# Reading a nanobody interface with an Omp19 domain protein, substitution by substitution

The target is an alkaline proteinase inhibitor/outer membrane lipoprotein Omp19 domain-containing protein from Alphaproteobacteria. Its binding site consists mostly of loops, with a few strand residues among them.

Target sequence: MPVAEQEEFVMPSGNIGCIFTPAGGTATYQPEDGGPELSCDIIAPRYVRATLGRSGVAMINREVRDPSCCSAAPVLEYGATWSGGPFSCISERTGLSCRRDDGHAFVLSRGRISAD

The binder is a 120-residue nanobody (VHH), starting from: QVQLQESGGGLVQAGGSLRLSCAASGSDSDLISGGWYRQAPGKQRELVAHSGPFGGTDYADSVKGRFTISRDNAKNTVYLQMNSLKPEDTAVYYCNAKLVDRDDESYDYWGQGTQVTVSS

Backbone model:
Amino acid sequence: MPVAEQEEFVMPSGNIGCIFTPAGGTATYQPEDGGPELSCDIIAPRYVRATLGRSGVAMINREVRDPSCCSAAPVLEYGATWSGGPFSCISERTGLSCRRDDGHAFVLSRGRISAD
Amino acid sequence: QVQLQESGGGLVQAGGSLRLSCAASGSDSDLISGGWYRQAPGKQRELVAHSGPFGGTDYADSVKGRFTISRDNAKNTVYLQMNSLKPEDTAVYYCNAKLVDRDDESYDYWGQGTQVTVSS
């Protein structure tokens, strides 16, 4: 059986990048809640990380200390969608919107950062 | 409109140091990555150092251990600290930067170049 691995992608500008970790984590990373986890970083205007975990609301971290994401990740072109585990994202010129199948979501864009 | 302003070049003796700066100015844009390239007479432009959007850095083999790239995104500025300079480092150094403008749109911008001359 294939070993579970993270998936990464970036927005076309390179300003936003995401890492998906499957349930149970990987050999090198174990989410605190056991996963699955979708974590996305936006660089500008300020570095911010939004995370959807196994359950509950999306979390916003504005004090990321170890920015590490996505150096060779494929581009999620505008208008395209990505799906992994219970999560899905849509890439648009206005930014990135991601949600878990229970409805909790976050938006990352240069002008707007929200989570619920 | 974004413009890149390079500074810090000049003439220096071998073994010396210079610090190049590249400041982006103009419209409501934010720096997300940047780098330095150089071109000596009769040679192709080559990457010297690049600071990627999520913190990774990449250096040409010929400068590893001597040059350090850094960014201050709050100031829209890319820096190149050049130590232990050698005559073969003589070139015009060009700043390249990617800035995000409005929503998620970004463009690469180039500076005009600044001359670095290392005398033996």
């Amino acid at each position: 059986m294939p070993v579970a691995e993270q998936e990464e992608f970036v927005m076309p500008s390179g300003n936003i990048g995401c890492i998906f970790t499957p349930a149970g984590g990987t050999a090198t990373y174990q989410p605190e809640d056991g996963g699955p986890e979708l974590s996305c970083d936006i660089i500008a205007p300020r570095y911010v990380r939004a995370t959807l975990g196994r359950s509950g609301v999306a979390m916003i971290n504005r004090e990321v200390r170890d920015p590490s994401c996505c150096s060779a990740a494929p581009v999620l072109e505008y208008g395209a969608t990505w799906s992994g585990g219970p999560f899905s994202c849509i890439s648009e010129r206005t930014g990135l919107s991601c949600r878990r199948d229970d409805g909790h979501a976050f938006v990352l864009s240069r002008g707007r950062i929200s989570a619920d | 409109q974004v413009q890149l302003q390079e500074s810090g070049g000049g003439l220096v003796q071998a073994g010396g140091s210079l610090r190049l700066s590249c400041a982006a100015s103009g419209s409501d844009s934010d720096l997300i990555s940047g780098g330095w390239y150089r071109q000596a007479p009769g040679k192709q432009r080559e990457l010297v150092a690049h600071s990627g959007p999520f913190g990774g850095t990449d250096y040409a083999d010929s400068v590893k251990g001597r040059f350090t790239i850094s960014r201050d995104n709050a100031k829209n500025t890319v820096y190149l600290q050049m130590n232990s300079l050698k005559p073969e480092d003589t070139a015009v150094y060009y700043c390249n930067a990617k800035l995000v403008d409005r929503d998620d749109e970004s463009y690469d911008y180039w500076g005009q170049g600044t001359q670095v001359t290392v005398s033996s």

All structures and outcomes here come from computation, and none is an experimental measurement. Residues are numbered sequentially along each chain, not by an antibody scheme.

In the starting model, CDR1 pairs Asp28 and Asp30 with target Arg110 and rests Ile32 against target Gly14, Asn15 and Ile43. CDR2 sets Phe54 on a patch around target Ile43 and Tyr47. CDR3 reaches target Met11, Ser13, Tyr78, Arg93 and Arg110, largely through polar contacts. This nanobody is the first running best.

## 1. Asp28Glu + Leu31Phe + Phe54Leu

With Asp28Glu + Leu31Phe + Phe54Leu, predicted binding is far weaker than at the start. Originally, binder Asp28 forms a salt bridge with target Arg110, Leu31 grazes target Ile43 and Ala44, and Phe54 lies against target Ile16, Gly17, Asp41, Ile43, Tyr47, Cys69 and Cys70. The variant lengthens the acid, adds a ring in CDR1 and removes one in CDR2. It cannot be placed reliably on the target, so its contacts are unknown, and this design alone cannot apportion the loss.

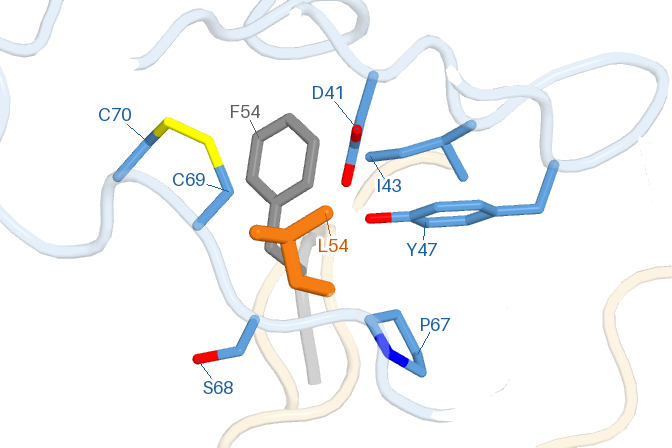
Phe54Leu, with the variant overlaid on the earlier pose near target Asp41, Ile43, Tyr47 and Cys69, showing the old side chain in gray, the new in orange and target residues in blue. These views use one predicted model apiece and draw its polar contacts as dashes; the text follows the consensus of the predictions, so the two can differ.

## 2. Phe54Leu

Phe54Leu alone also comes out far behind the start in the prediction. No dependable binding mode remains, so this substitution is sufficient for a large loss. Leucine is still hydrophobic, but it is smaller and lacks a flat face. The patch formed by target Ile43, Tyr47 and the cysteines probably needs a broad nonpolar ring to cover it.

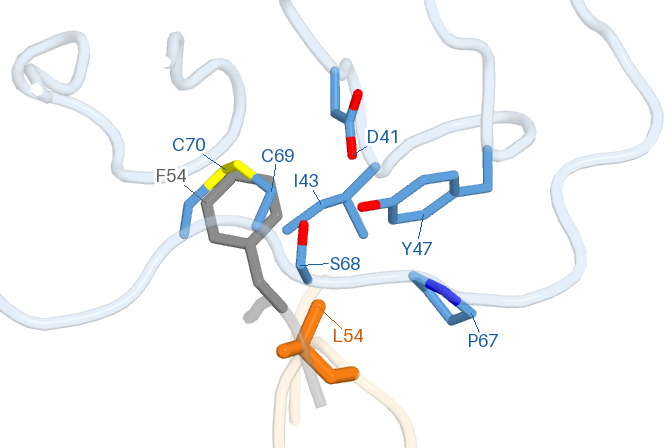
Phe54Leu among target Asp41, Ile43, Tyr47 and Pro67 through Cys70.

## 3. Ser106Tyr

The predicted effect of Ser106Tyr is strongly negative. Serine at this CDR3 position nestles against target Ser13 and hydrogen bonds to its backbone, whereas the tyrosine variant has no trustworthy pose. Tyrosine also has a hydroxyl, but carries it at the far end of a large ring, presumably out of position for such a close contact.

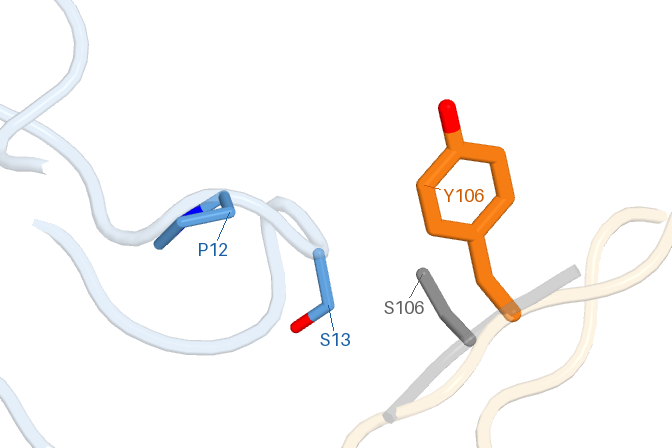
Ser106Tyr beside target Pro12 and Ser13.

## 4. Ser29Val

Predicted affinity increases with Ser29Val, which becomes the running best. Both serine and valine at this CDR1 position only brush target Arg110, but over in CDR3 the backbone of Asp103 gains a hydrogen bond to target Arg93. The local contacts do not explain the gain. One possibility is that a beta-branched residue steadies the loop between binder Asp28 and Asp30.

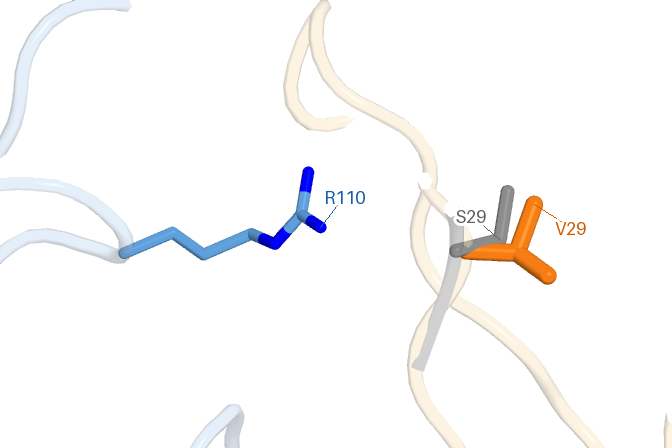
Ser29Val near target Arg110.

## 5. Pro53Tyr

Adding Pro53Tyr to the Val29 design is expected to give a much weaker binder. Pro53, just before Phe54 in CDR2, makes only glancing contact with target Gly14, Ile43 and Tyr47. With tyrosine, the model finds no convincing complex. The bulky ring may crowd the surface or shift the neighbouring phenylalanine.

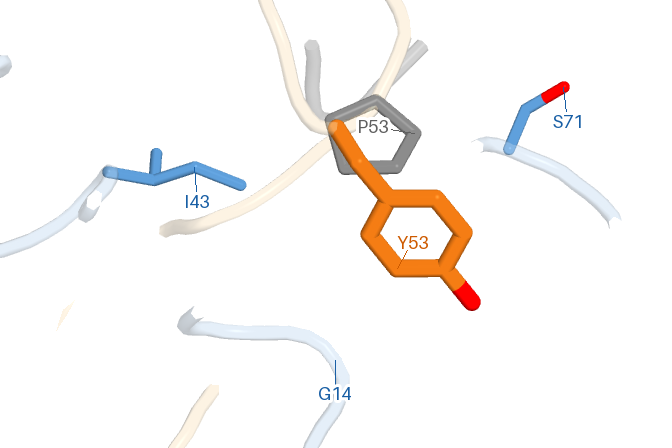
Pro53Tyr with target Gly14, Ile43 and Ser71.

## 6. Ser106Pro

Ser106Pro makes predicted binding much weaker than that of the running best. Proline has no donor to replace the serine's hydrogen bond to the backbone of target Ser13, and its ring restricts the shape of CDR3. Either could matter, but the variant's placement is too uncertain to tell.

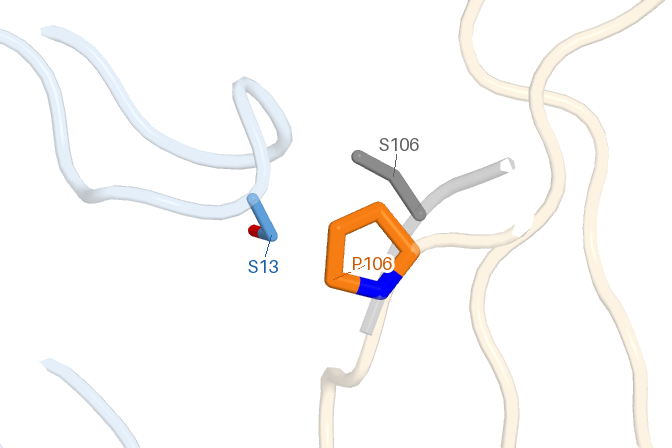
Ser106Pro next to target Ser13.

## 7. Ser106Thr

Ser106Thr comes out behind in the prediction, though less severely than tyrosine or proline. Threonine still rests against target Ser13, but the hydrogen bond to that residue's backbone disappears. The extra methyl group may turn the hydroxyl away, which would show that keeping a functional group does not guarantee keeping its geometry.

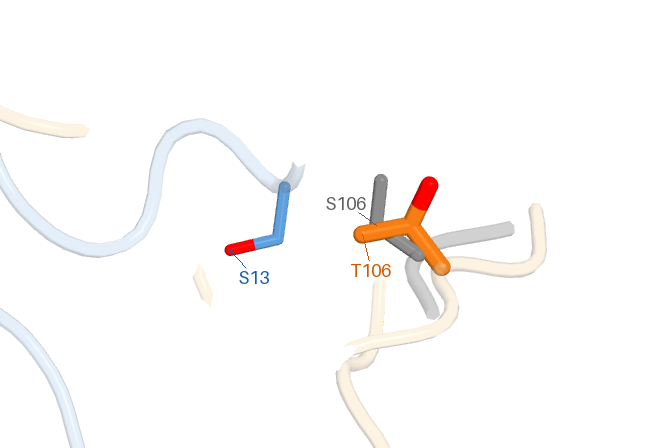
Ser106Thr alongside target Ser13.

## 8. Pro53Phe + Asp101Trp + Glu105Asp

Predicted affinity decreases with Pro53Phe + Asp101Trp + Glu105Asp. Binder Phe53 now presses on target Gly14, which proline only skimmed. In CDR3, Trp101 keeps the hydrogen bond to target Arg110, since that bond uses the binder's backbone, and the shorter Asp105 keeps the salt bridge to target Arg93.

Elsewhere, binder Lys98 settles against target Ser13 and bonds to the backbone of target Pro12 and Ser13. Meanwhile binder Asp103 loses its hydrogen bond to target Arg93, and binder Ser106 its bond to target Ser13. The new contacts apparently do not repay the rearrangement, and no single substitution can be blamed.

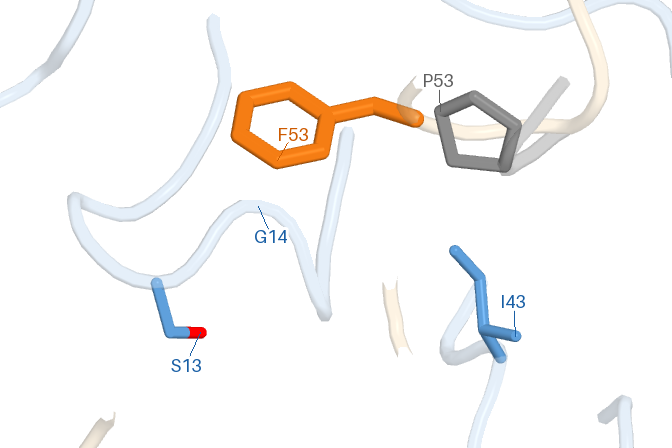
Pro53Phe with target Ser13, Gly14 and Ile43.

## 9. Pro53Val

Pro53Val has a large negative predicted effect. Proline's light contact with target Gly14, Ile43 and Tyr47 gives way to a complex the model cannot settle on. Valine is close to proline in size, so volume alone seems an incomplete explanation. Branching next to the backbone may suit this part of CDR2 poorly.

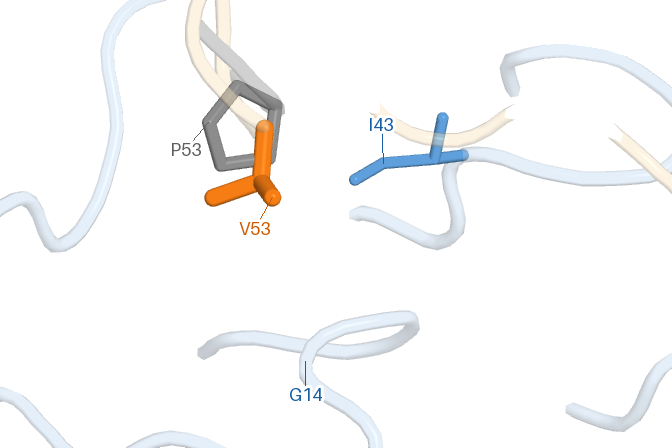
Pro53Val near target Gly14 and Ile43.

## 10. Asp104Thr

With Asp104Thr, predicted affinity decreases sharply. In the running best, this CDR3 aspartate hydrogen bonds to target Ser13 and Tyr78, and its backbone also bonds to that tyrosine. The threonine variant yields no reliable pose. A carboxylate can accept hydrogen bonds from several directions, an arrangement that threonine's neutral hydroxyl probably cannot reproduce.

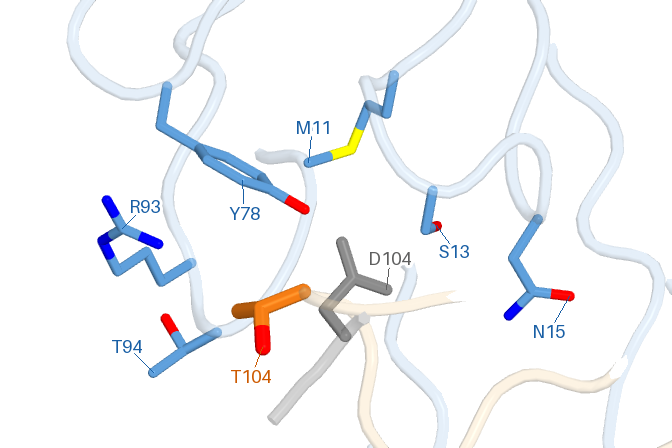
Asp104Thr amid target Met11, Ser13, Asn15, Tyr78, Arg93 and Thr94.

## 11. Pro53Ile

The Pro53Ile design falls far behind the running best in the prediction. Where proline sits lightly by target Gly14 and Ile43, isoleucine leaves the nanobody without a credible placement. It is beta-branched like valine, which supports the idea that such side chains disturb the loop presenting binder Phe54.

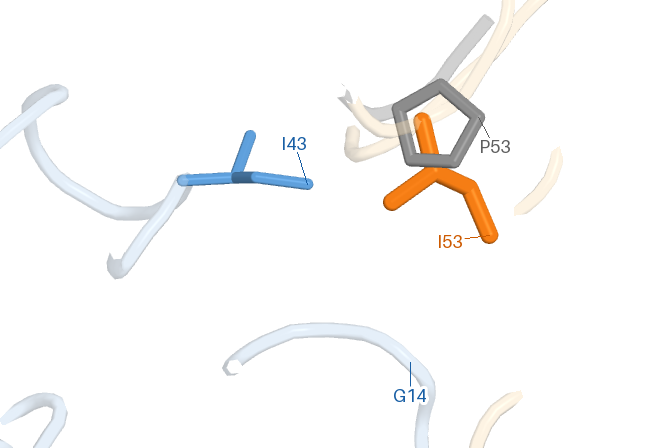
Pro53Ile beside target Gly14 and Ile43.

## 12. Val29Tyr

Val29Tyr is expected to be a weaker binder, so valine stays. Tyrosine, like valine, makes only marginal contact with target Arg110. An aromatic ring can stack on an arginine, but no such interaction appears here. The contacts leave the difference unexplained, and an effect on the shape of CDR1 remains a guess.

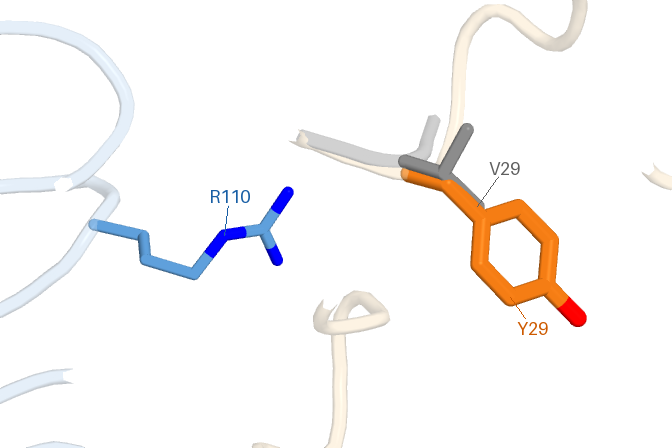
Val29Tyr near target Arg110.

## 13. Ser106Glu

Predicted binding is far weaker with Ser106Glu, and the pose becomes uncertain. Serine fits closely against target Ser13 and bonds to its backbone. Glutamate is longer and, when charged, cannot donate a side-chain hydrogen bond, so it may both crowd this target loop and bring negative charge near its carbonyl oxygens.

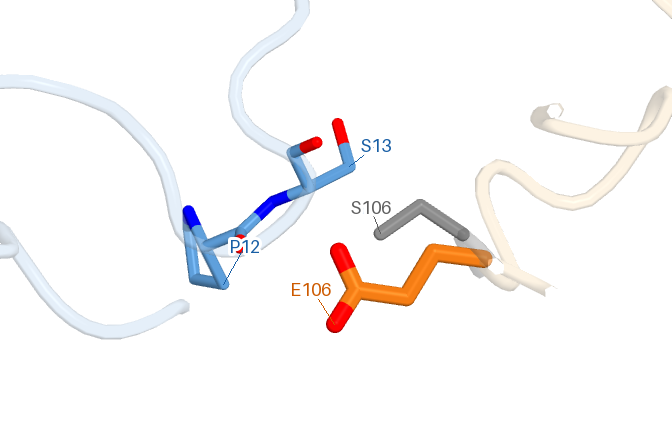
Ser106Glu next to target Pro12 and Ser13.

## 14. Ser33Ala

Ser33Ala leaves predicted affinity essentially unchanged and is not carried forward. Neither serine nor alanine at this CDR1 position keeps up any contact with the target. The hydroxyl appears dispensable, as is reasonable for one with no partner across the interface.

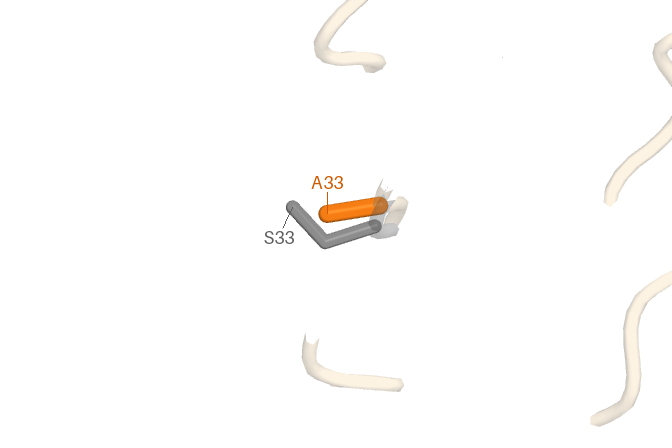
Ser33Ala, with no target residue near enough to be drawn.

## 15. Ile32Ser

For Ile32Ser, the predicted effect is negative and large. In the running best, this CDR1 isoleucine leans on target Asn15 and Ile43, while the serine variant has no well-defined binding mode. Target Ile43 also touches binder Phe54, so a small polar residue probably opens a gap in a nonpolar contact shared by CDR1 and CDR2.

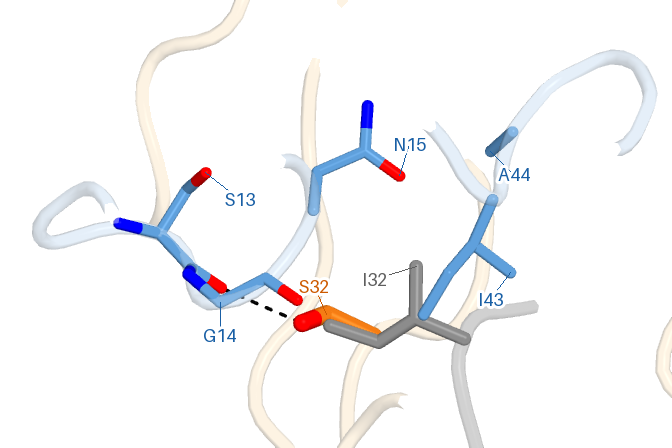
Ile32Ser with target Ser13, Gly14, Asn15, Ile43 and Ala44.

## 16. Phe54His

Phe54His is expected to be a far weaker binder. In the running best, Phe54 covers its patch around target Ile43 and Tyr47 and also forms a backbone-to-backbone hydrogen bond with target Ser68. The histidine variant cannot be positioned with confidence. Its ring is flat but smaller and more polar, suggesting that aromaticity alone is not enough.

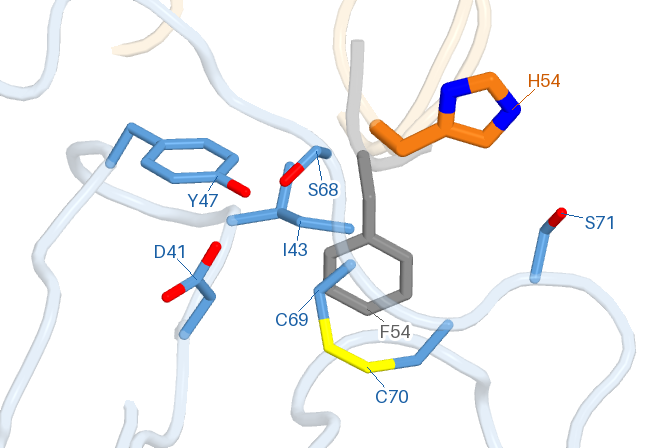
Phe54His among target Asp41, Ile43, Tyr47 and Ser68 through Ser71.

## 17. Phe54Leu

Phe54Leu, now made with Val29 present, again comes out far behind in the prediction. No reliable pose replaces the ring's broad packing and the backbone bond to target Ser68. Whatever valine contributes in CDR1 does not compensate. Together with histidine, this points to a need for size, flatness and hydrophobicity at once.

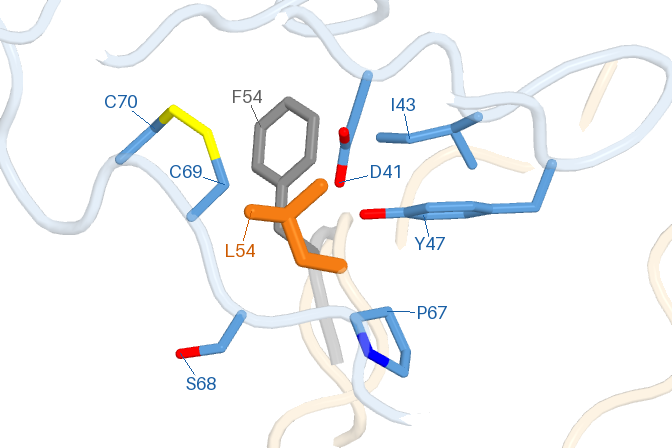
Phe54Leu, with the variant superimposed on the earlier pose, near target Asp41, Ile43, Tyr47 and Pro67 through Cys70.

## 18. Pro53Gly

With Pro53Gly, predicted binding is stronger, and Gly53 joins Val29 in the running best. Glycine still grazes target Ile43 and Tyr47, gives up proline's faint contact with target Gly14, and adds nothing new, so contacts do not account for the gain. Having no side chain and more backbone freedom, it may let binder Phe54 seat with less strain. That would fit the losses in designs carrying tyrosine, phenylalanine, valine or isoleucine here.

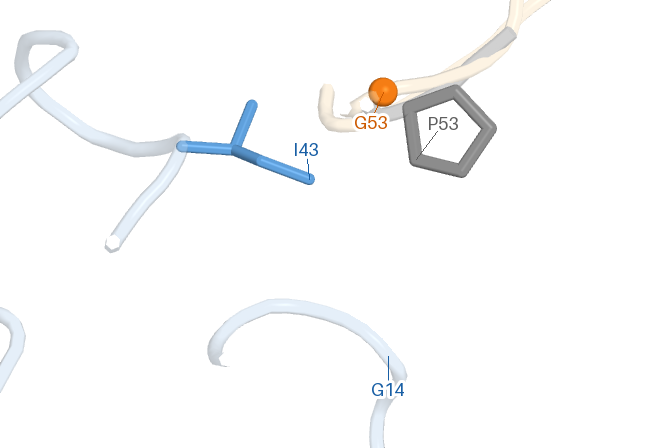
Pro53Gly beside target Gly14 and Ile43.

## 19. Leu31Ile + Lys98Arg + Asp103Gly

Leu31Ile + Lys98Arg + Asp103Gly comes out ahead in the prediction and becomes the running best. In CDR1, Ile31 loses leucine's slight contact with target Ile43 and Ala44. In CDR3, Arg98 hydrogen bonds to the backbone of target Ser13, a residue that lysine only brushed. Gly103 gives up aspartate's backbone bond to target Arg93 and lies lightly against target Arg93, Thr94, Ser109 and Arg110.

Other contacts shift too. Binder Asp30 trades packing on target Pro45 for target Arg110, while binder Val100 gains contact with target Asn15 and a bond from its backbone to target Arg110. The hydrogen bonds from binder Phe54 to target Ser68 and from binder Ser106 to target Ser13 disappear. Arginine's reach and glycine's flexibility may help CDR3 settle, but no substitution can be credited individually.

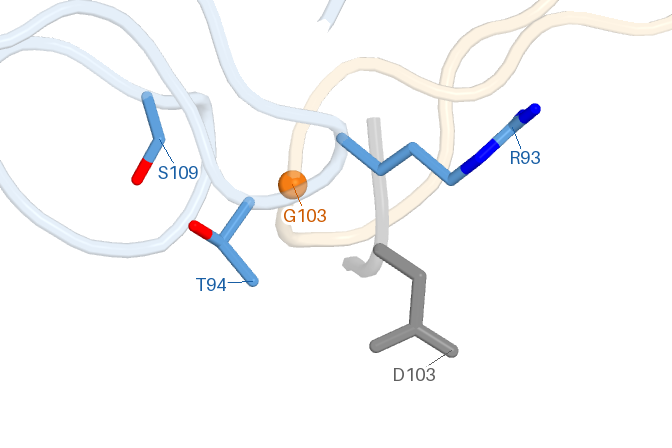
Asp103Gly, with the old binder overlaid on the new pose, near target Arg93, Thr94 and Ser109.

## The resulting nanobody and what this target wants

The best design overall is design 19, carrying Ser29Val + Leu31Ile + Pro53Gly + Lys98Arg + Asp103Gly. Its predicted binding is far stronger than the starting nanobody's, and its interface is modelled with confidence.

Final sequence: QVQLQESGGGLVQAGGSLRLSCAASGSDVDIISGGWYRQAPGKQRELVAHSGGFGGTDYADSVKGRFTISRDNAKNTVYLQMNSLKPEDTAVYYCNARLVDRGDESYDYWGQGTQVTVSS

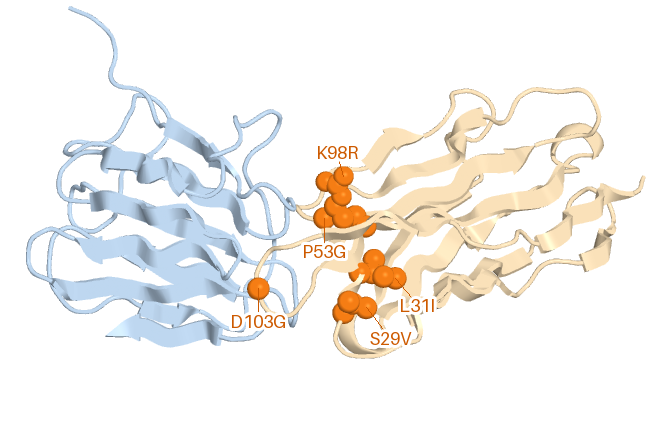
The whole final complex, with the target in pale blue, the binder in pale orange and side chains that differ from the start as orange spheres.

The predictions favor a nonpolar anchor around target Ile43, made of phenylalanine at binder position 54 and isoleucine at 32. They also favor aspartate at binder position 104, bonding to target Ser13 and Tyr78, and a small serine at 106. Serine's hydrogen bond is absent from the best design, so its close fit may matter more than that bond. Binder Asp28 and Asp30 pair with target Arg110, and binder Glu105 with target Arg93, although none is tested alone. The backbone of binder residues 100 to 102 also holds target Arg110.

The predicted gains come from positions that initially contribute little direct contact: valine at 29, glycine at 53 and, as a group, Ile31, Arg98 and Gly103. The predictions argue against leucine or histidine at 54, serine at 32, threonine at 104, anything larger than serine at 106, branched or aromatic residues at 53, and tyrosine at 29. They favor keeping the anchors intact and adjusting the loop residues beside them.